# Fitting a nanobody to an archaeal DUF424 protein

This site on an archaeal DUF424 family protein poses a mixed chemical problem. Greasy leucine and methionine side chains lie among hydroxyls, amides and carboxylates, so a binder must cover nonpolar surface while leaving polar groups with either water or a new partner.

Target sequence: MVIVGDDMVAKVRVNMFPCENKTEIEVVSNSDGDFIITVVSSCAKAKKFIEGLNPLSLTDLSNKSESKIFKKFIESDMSANCLVLSGVLTAGWVEAGMIARSMAKKGVPLSIEFIE

Starting nanobody: EVQLVESGGGVVQPGGSLRLSCAASGSTSGISLSAWYRQAPGKQRELVALILSSGTPNSADSVKGRFTISRVNAKDTVYLQMNSLRPEDTALYYCYMWQRIGGRDSKYWGQGTLVTVSS

Predicted starting complex, target first:
Amino acid sequence: MVIVGDDMVAKVRVNMFPCENKTEIEVVSNSDGDFIITVVSSCAKAKKFIEGLNPLSLTDLSNKSESKIFKKFIESDMSANCLVLSGVLTAGWVEAGMIARSMAKKGVPLSIEFIE
Amino acid sequence: EVQLVESGGGVVQPGGSLRLSCAASGSTSGISLSAWYRQAPGKQRELVALILSSGTPNSADSVKGRFTISRVNAKDTVYLQMNSLRPEDTALYYCYMWQRIGGRDSKYWGQGTLVTVSS
């Protein structure tokens, strides 16, 4: 599909510390209102977490108590503080239109910073 | 086993308002999310607003501040209040509901109600 105008792929990169793994997450919607995740990661746990999640529903992205994303994260061996969960949700929200693509294009990171 | 019927569409001038309704019938227990989508000619269907079973609403960024989704009693009727309408809001508006019962997921789409915003 050719992207025209302000269109961009809903894609995020999660950079973790101290493990230093990088995970790139892309979410694309289909005509039936479902969302498909594609992942590239140096982290086997992140790949395993995302494996089998497709397809996602709007409920999975927005309703925490009924989300298979949250359920799988809870049942997984992912560290509780791993930002990959937030990465999936953020890419999904951009694709769903809950975060404006114009805001996503600014490239401002969502971040947690150690401060002294 | 859930049927969705939209109503309230019509022709309205820019700056005007409309209120869309979606009536759900059949086995409506277990609806965890209701939403409105729209599709303009030649474009992909896009989310407009959603409301969770908790009653928490959310609007897509493109209509935030102008459109509000709400629900009345027992989750059988969902509304979309559309204010400050613009020509780019012209589209076929679809009701959508997600149902989860006993681990089974079902999604339901209405047939749509047409909104035309023109002078």

All structures here are computed, and so are the binding outcomes drawn from them; nothing is measured. Numbering runs sequentially along each chain, without an antibody scheme. Every edit is to the binder, and each candidate is compared with its parent, the best design so far.

## 1. K107P

Lys107 in the binder's CDR3 forms salt bridges with target Asp32 and Asp34 and hydrogen-bonds to the Asp32 backbone. Would K107P tighten or loosen the grip?

Prediction: Loosen it greatly. No reliable pose emerges. Proline removes the charge and restricts the backbone, and either could be responsible.

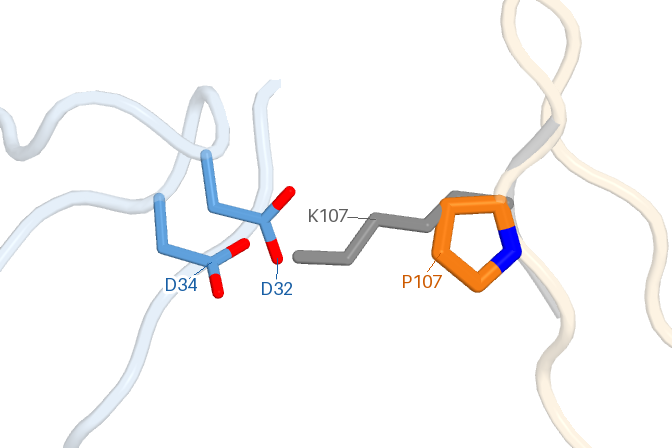
K107P laid onto the parent's pose near target Asp32 and Asp34, with the old side chain gray, the new one orange and target residues blue. Only one of the repeated predictions is pictured each time, with dashes for its possible hydrogen bonds; some don't hold up in repeat predictions, and the text doesn't count them.

## 2. L50M/K107I

Leu50 in CDR2 rests against target Leu58, Ser62 and Met98, while binder Lys107 pairs with the two aspartates. Is L50M/K107I an improvement on the parent?

Prediction: No, a long step backward, with no dependable placement on the target. The lost charge is a plausible cause, but the methionine's effect cannot be separated from it.

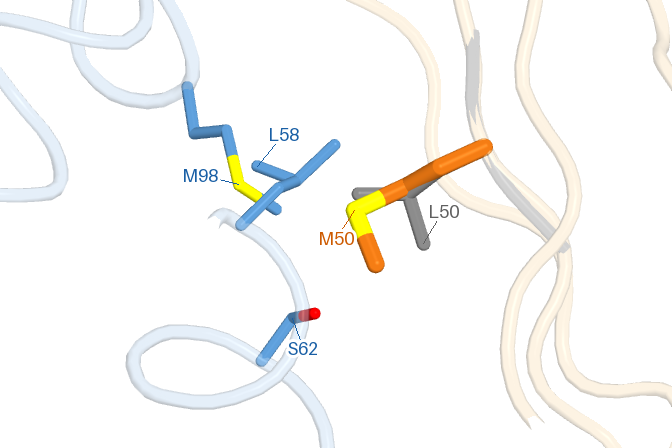
L50M laid onto the parent's pose, with target Leu58, Ser62 and Met98.

## 3. L33K

Leu33 in CDR1 lies against target Leu58 and Thr59. Is L33K at least as good as the parent?

Prediction: No, it falls far short, and the model finds no convincing complex. Burying a charge beside the target's leucine is probably costly.

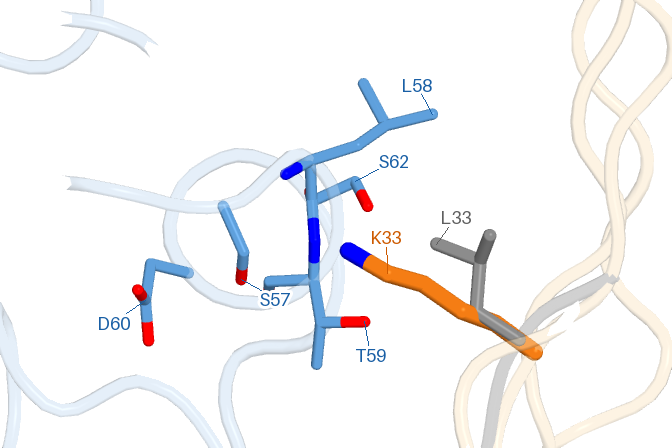
L33K laid onto the parent's pose, with target residues including Leu58 and Thr59.

## 4. L33V/N58F

Binder Leu33 touches target Leu58 and Thr59, and Asn58 in CDR2 touches target Met98. Does L33V/N58F reduce binding?

Prediction: No, modelled binding increases, and this candidate becomes the parent. Both new residues keep the old partners. Binder Ser32 and Ser53 gain hydrogen bonds to target Thr59 and Asn63 respectively, and binder Tyr96 replaces Leu47 against target Leu58. Hydrogen bonds from binder Ser32 to target Glu66 and from binder Asp61 to target Gly97 disappear. Phenylalanine may suit methionine, and the shorter valine may let the loops settle, but neither edit can be credited alone.

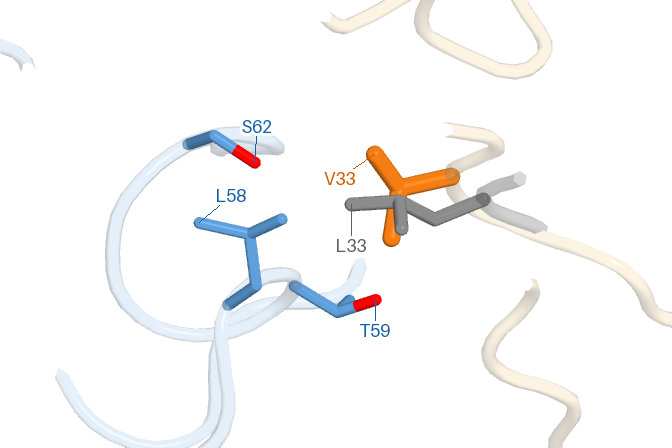
L33V with target Leu58, Thr59 and Ser62.

## 5. L52Y

Leu52 in CDR2 sits against target Ser62 and Asn63. If we make L52Y, do we lose affinity?

Prediction: Yes, expected affinity falls sharply, and the pose becomes uncertain. The aromatic ring is probably too bulky for this spot.

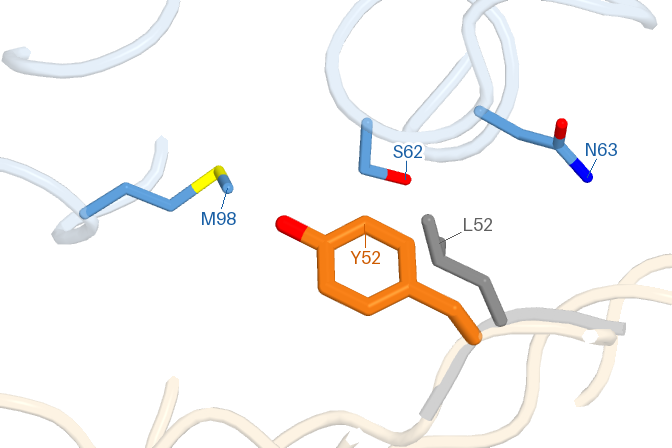
L52Y with target Ser62, Asn63 and Met98.

## 6. S32T

Ser32 in CDR1 touches and hydrogen-bonds to target Thr59, while its backbone bonds to target Asn63. Would dropping S32T from the panel mean missing a better binder?

Prediction: Yes, it is expected to bind better and becomes the parent. Thr32 retains those contacts and also leans on target Glu66. Its extra methyl likely adds packing while the hydroxyl keeps its role.

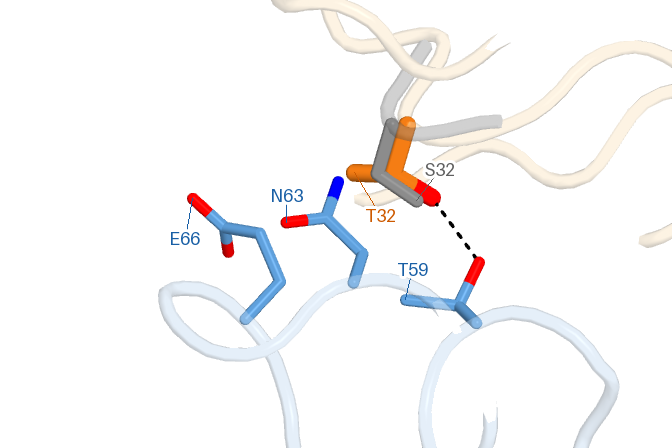
S32T with target Thr59, Asn63 and Glu66.

## 7. L52S

Binder Leu52 still covers target Ser62 and Asn63. Would L52S tighten or loosen the grip?

Prediction: Loosen it substantially. Serine only grazes those residues, the binder shifts, and its Lys107 stops resting on target Asp32. Serine seems too small to support this part of the interface.

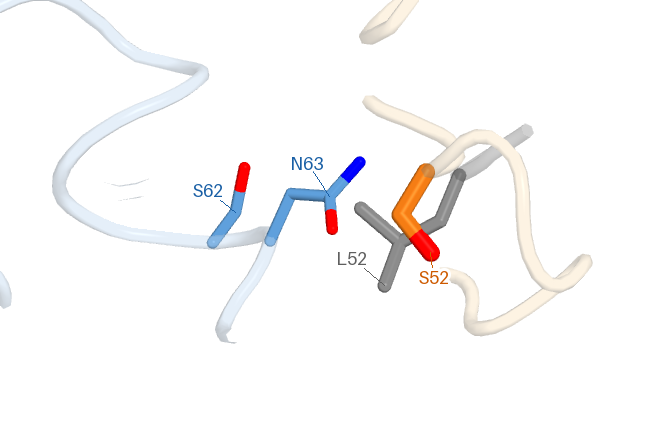
L52S with target Ser62 and Asn63.

## 8. V33D

Val33 in CDR1 contacts target Leu58 and Thr59. Is V33D an improvement on the parent?

Prediction: No, a large step backward. Asp33 hydrogen-bonds to target Thr59 and Asn63 but leaves Leu58, and binder Thr32 loses its own bonds to Thr59 and Asn63. The new bonds apparently just replace existing ones, at the cost of nonpolar contact.

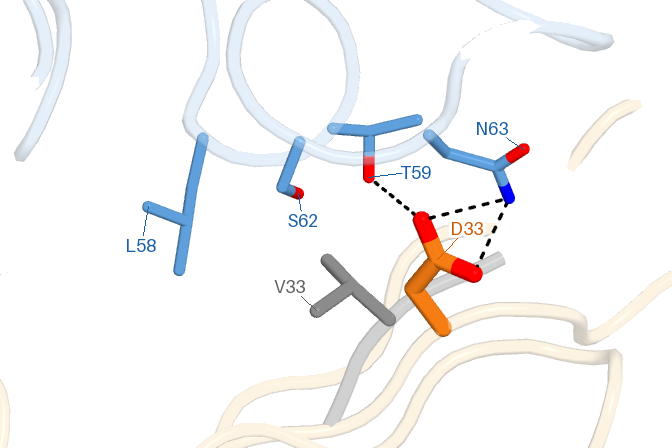
V33D with target Leu58, Thr59, Ser62 and Asn63.

## 9. S53L/K107G

Ser53 in CDR2 hydrogen-bonds to target Asn63. Binder Lys107 now rests on target Asp32 and forms a salt bridge with Asp34. Does S53L/K107G clear the bar set by the parent?

Prediction: No, it falls far short, without a trustworthy pose. Neither new side chain can make the old polar interaction, so either edit could contribute.

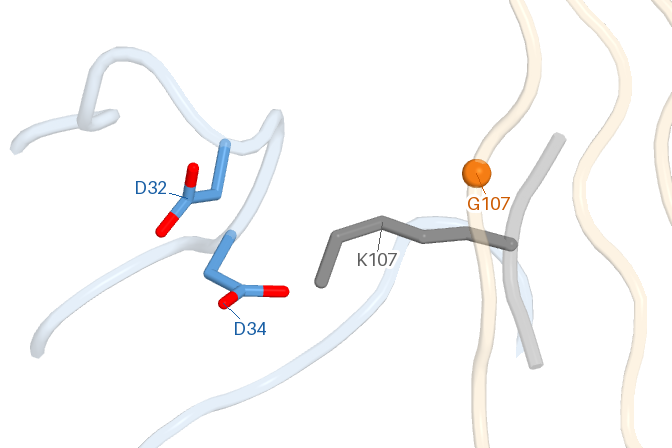
K107G with target Asp32 and Asp34.

## 10. K107N

Binder Lys107 meets the target's acidic pair, Asp32 and Asp34. Does K107N reduce binding?

Prediction: Yes, computed binding drops steeply. The pose shifts, leaving Asn107 bonded to the backbone of target Ser62 and touching Asn63. A short, neutral amide apparently cannot replace lysine's reach and charge.

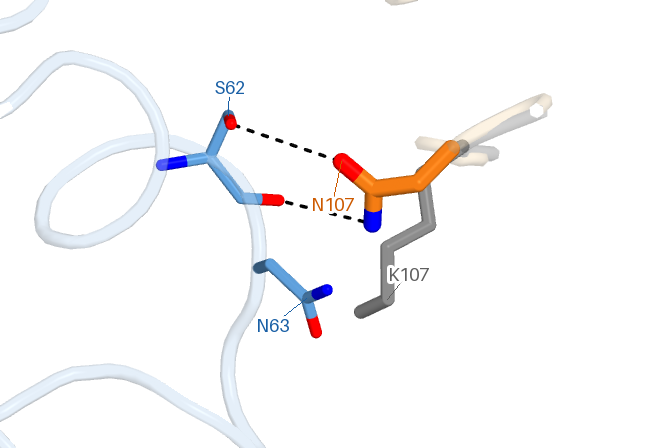
K107N with target Ser62 and Asn63, the old binder laid onto the new pose.

## 11. W98H

Trp98 in CDR3 lies over target Ser57 and Thr59. If we make W98H, do we lose affinity?

Prediction: No, predicted affinity rises, and this is the new parent. His98 keeps both contacts and adds a hydrogen bond to target Thr59. A smaller, more polar ring probably suits these hydroxyl-bearing neighbours.

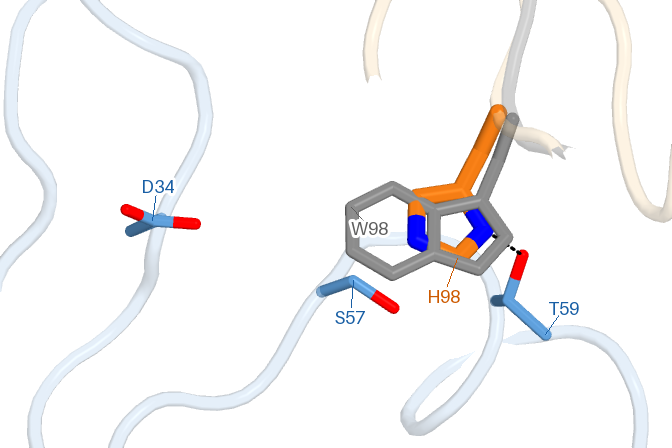
W98H with target Asp34, Ser57 and Thr59.

## 12. L50D

Binder Leu50 nestles against target Leu58, Ser62 and Met98. Would leaving out L50D mean missing a better binder?

Prediction: No, modelled binding declines severely, and no credible complex forms. A carboxylate would likely shed water here with little compensation from leucine and methionine.

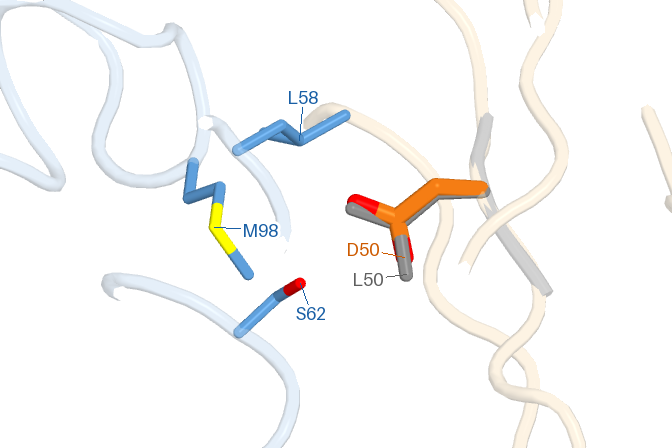
L50D laid onto the parent's pose, with target Leu58, Ser62 and Met98.

## 13. P57T

Pro57 in CDR2 has no consistent contact with the target. Would P57T tighten or loosen the grip?

Prediction: Neither, likely, so the parent stays. Thr57 also finds no lasting partner. Binder Trp109 gains contact with target Asp32 while binder Asp61 loses its bond to the backbone of target Ala100, with no evident net effect.

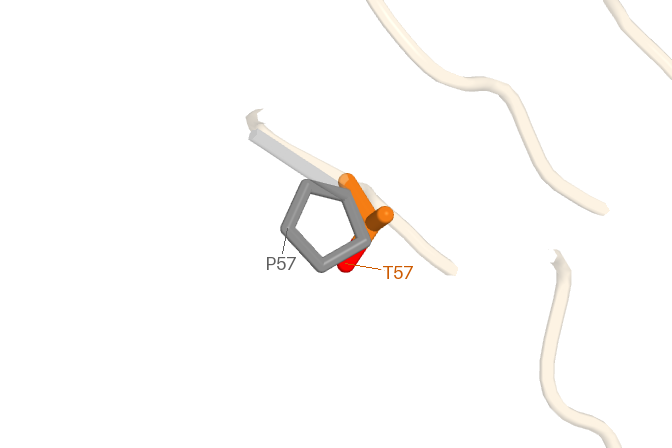
P57T, with no target residue near enough to draw.

## 14. S54T

Ser54 in CDR2 likewise lacks a regular target partner. Is S54T an improvement on the parent?

Prediction: No, roughly equal, and it is not kept. The added methyl seems to have nothing to rest against. Binder Asp61 again loses its bond to target Ala100, suggesting that this bond matters little.

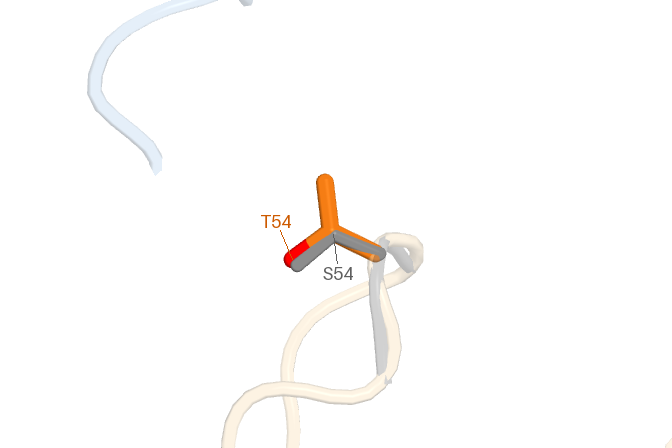
S54T, with no target residue near enough to draw.

## 15. L52T

Binder Leu52 contacts target Ser62 and Asn63. Is L52T at least as good as the parent?

Prediction: Yes, it about matches the parent, though without replacing it. Thr52 keeps both contacts, and binder Arg100 gains a hydrogen bond to target Ser57. Given the serine and tyrosine results, a branched side chain of moderate size seems to fit best.

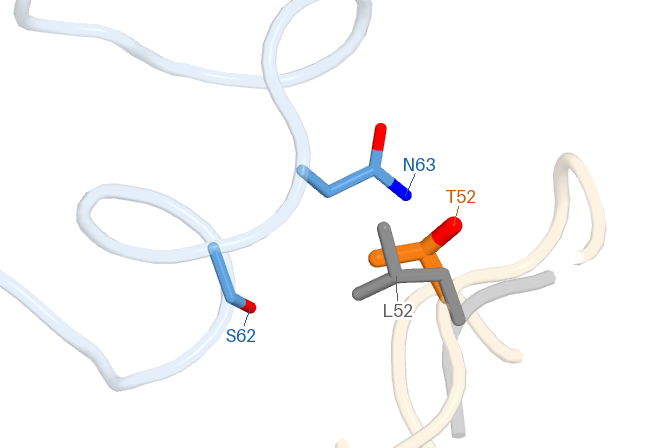
L52T with target Ser62 and Asn63.

## 16. F58S/H98S

Binder Phe58 rests on target Met98, while binder His98 covers target Ser57 and Thr59 and hydrogen-bonds to the latter. Does F58S/H98S reduce binding?

Prediction: Yes, computed binding weakens. Ser58 loses steady contact, Ser98 keeps only the hydrogen bond, and binder Lys107 loses a bond to the backbone of target Asp32. Reduced packing is the likely cause, though each edit's share is unknown.

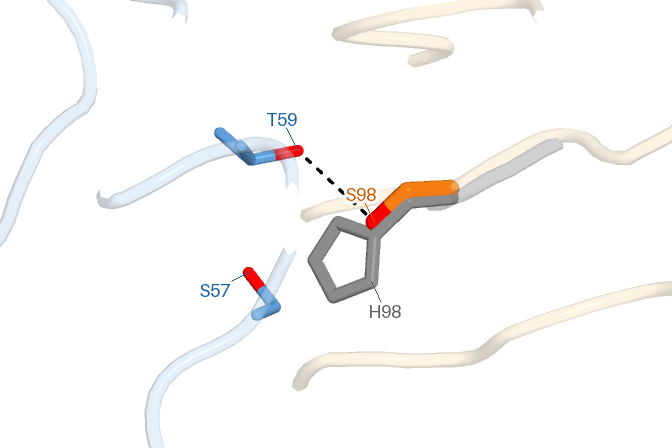
H98S with target Ser57 and Thr59.

## 17. L50Y

Binder Leu50 touches target Leu58, Ser62 and Met98. If we make L50Y, do we lose affinity?

Prediction: No, expected affinity is about the same, and the parent stays. Tyr50 meets the same residues, suggesting room for a ring that preserves nonpolar contact. Binder Trp109 takes over from Lys107 in bonding to the backbone of target Asp32, and the lysine gains packing against target Asp34.

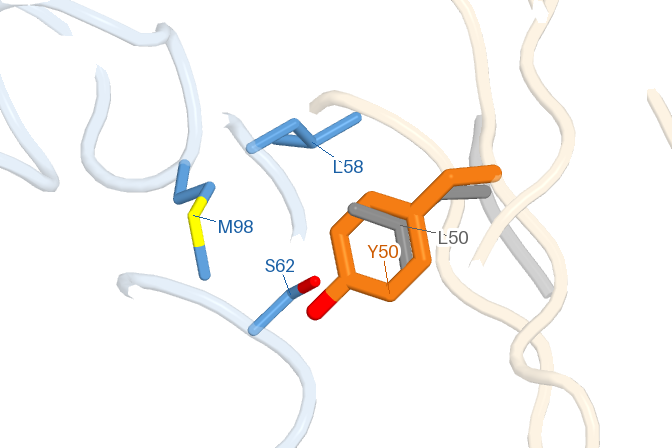
L50Y with target Leu58, Ser62 and Met98.

## 18. R100S

Arg100 in CDR3 forms a salt bridge with target Asp60 and bonds to the backbone of target Glu66. Would dropping R100S mean missing a better binder?

Prediction: No, it is modelled to bind about equally and is not kept. Ser100 has no stable contact, and the binder's Asp61 and Lys107 lose their bonds to the target backbone. New contacts from binder Lys107 and Trp109 to target Asp34 and Asp32 may compensate, or the arginine may simply contribute little.

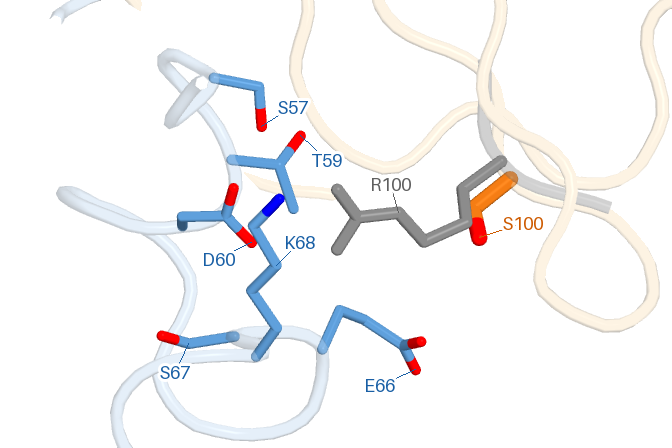
R100S with target residues including Asp60, Glu66 and Lys68.

## 19. S53D/D105S

Binder Ser53 hydrogen-bonds to target Asn63, while Asp105 in CDR3 has no steady partner on the target. Would S53D/D105S tighten or loosen the grip?

Prediction: Neither, likely, and the parent stands. Asp53 keeps the bond but sits near the like charge of target Glu66, and Ser105 remains unengaged. Among other small shifts, binder His98 gains a bond to target Ser57. The contacts do not reveal whether the edits are each neutral or cancel out.

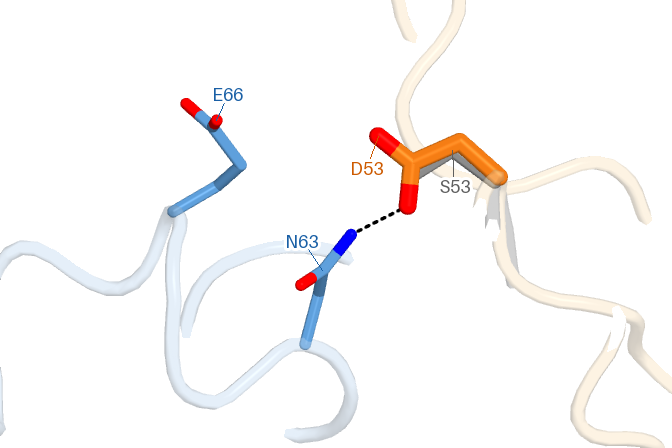
S53D with target Asn63 and Glu66.

## What this target wants

The best design is candidate 11, which carries S32T/L33V/N58F/W98H. It is predicted to bind far better than the starting nanobody, through a confidently modelled interface.

Final sequence: EVQLVESGGGVVQPGGSLRLSCAASGSTSGITVSAWYRQAPGKQRELVALILSSGTPFSADSVKGRFTISRVNAKDTVYLQMNSLRPEDTALYYCYMHQRIGGRDSKYWGQGTLVTVSS

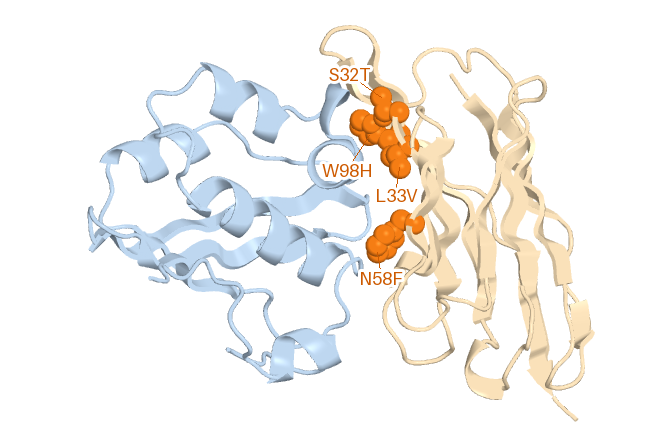
The whole final complex, with the target pale blue, the binder pale orange and side chains that differ from the start as orange spheres.

The predictions favor nonpolar cover for target Leu58 and Met98, supplied by binder Val33, Leu50, Phe58 and Tyr96. Valine and phenylalanine are supported as a pair, and tyrosine serves about as well as leucine at position 50. Around target Thr59 and Asn63, the favored side chains combine packing with hydrogen bonding, as binder Thr32 and His98 do. Binder position 52 does best with a moderate, branched residue such as leucine or threonine, and position 107 with lysine facing target Asp32 and Asp34. Every candidate that replaces this lysine fares far worse.

On the binder, the predictions disfavor charge at 33, aspartate at 50, serine or tyrosine at 52, and shrinking 58 and 98 together. They tolerate the edits tried at 54, 57 and 100, even though Arg100 forms a salt bridge, so a contact seen in a model is not always one the design depends on.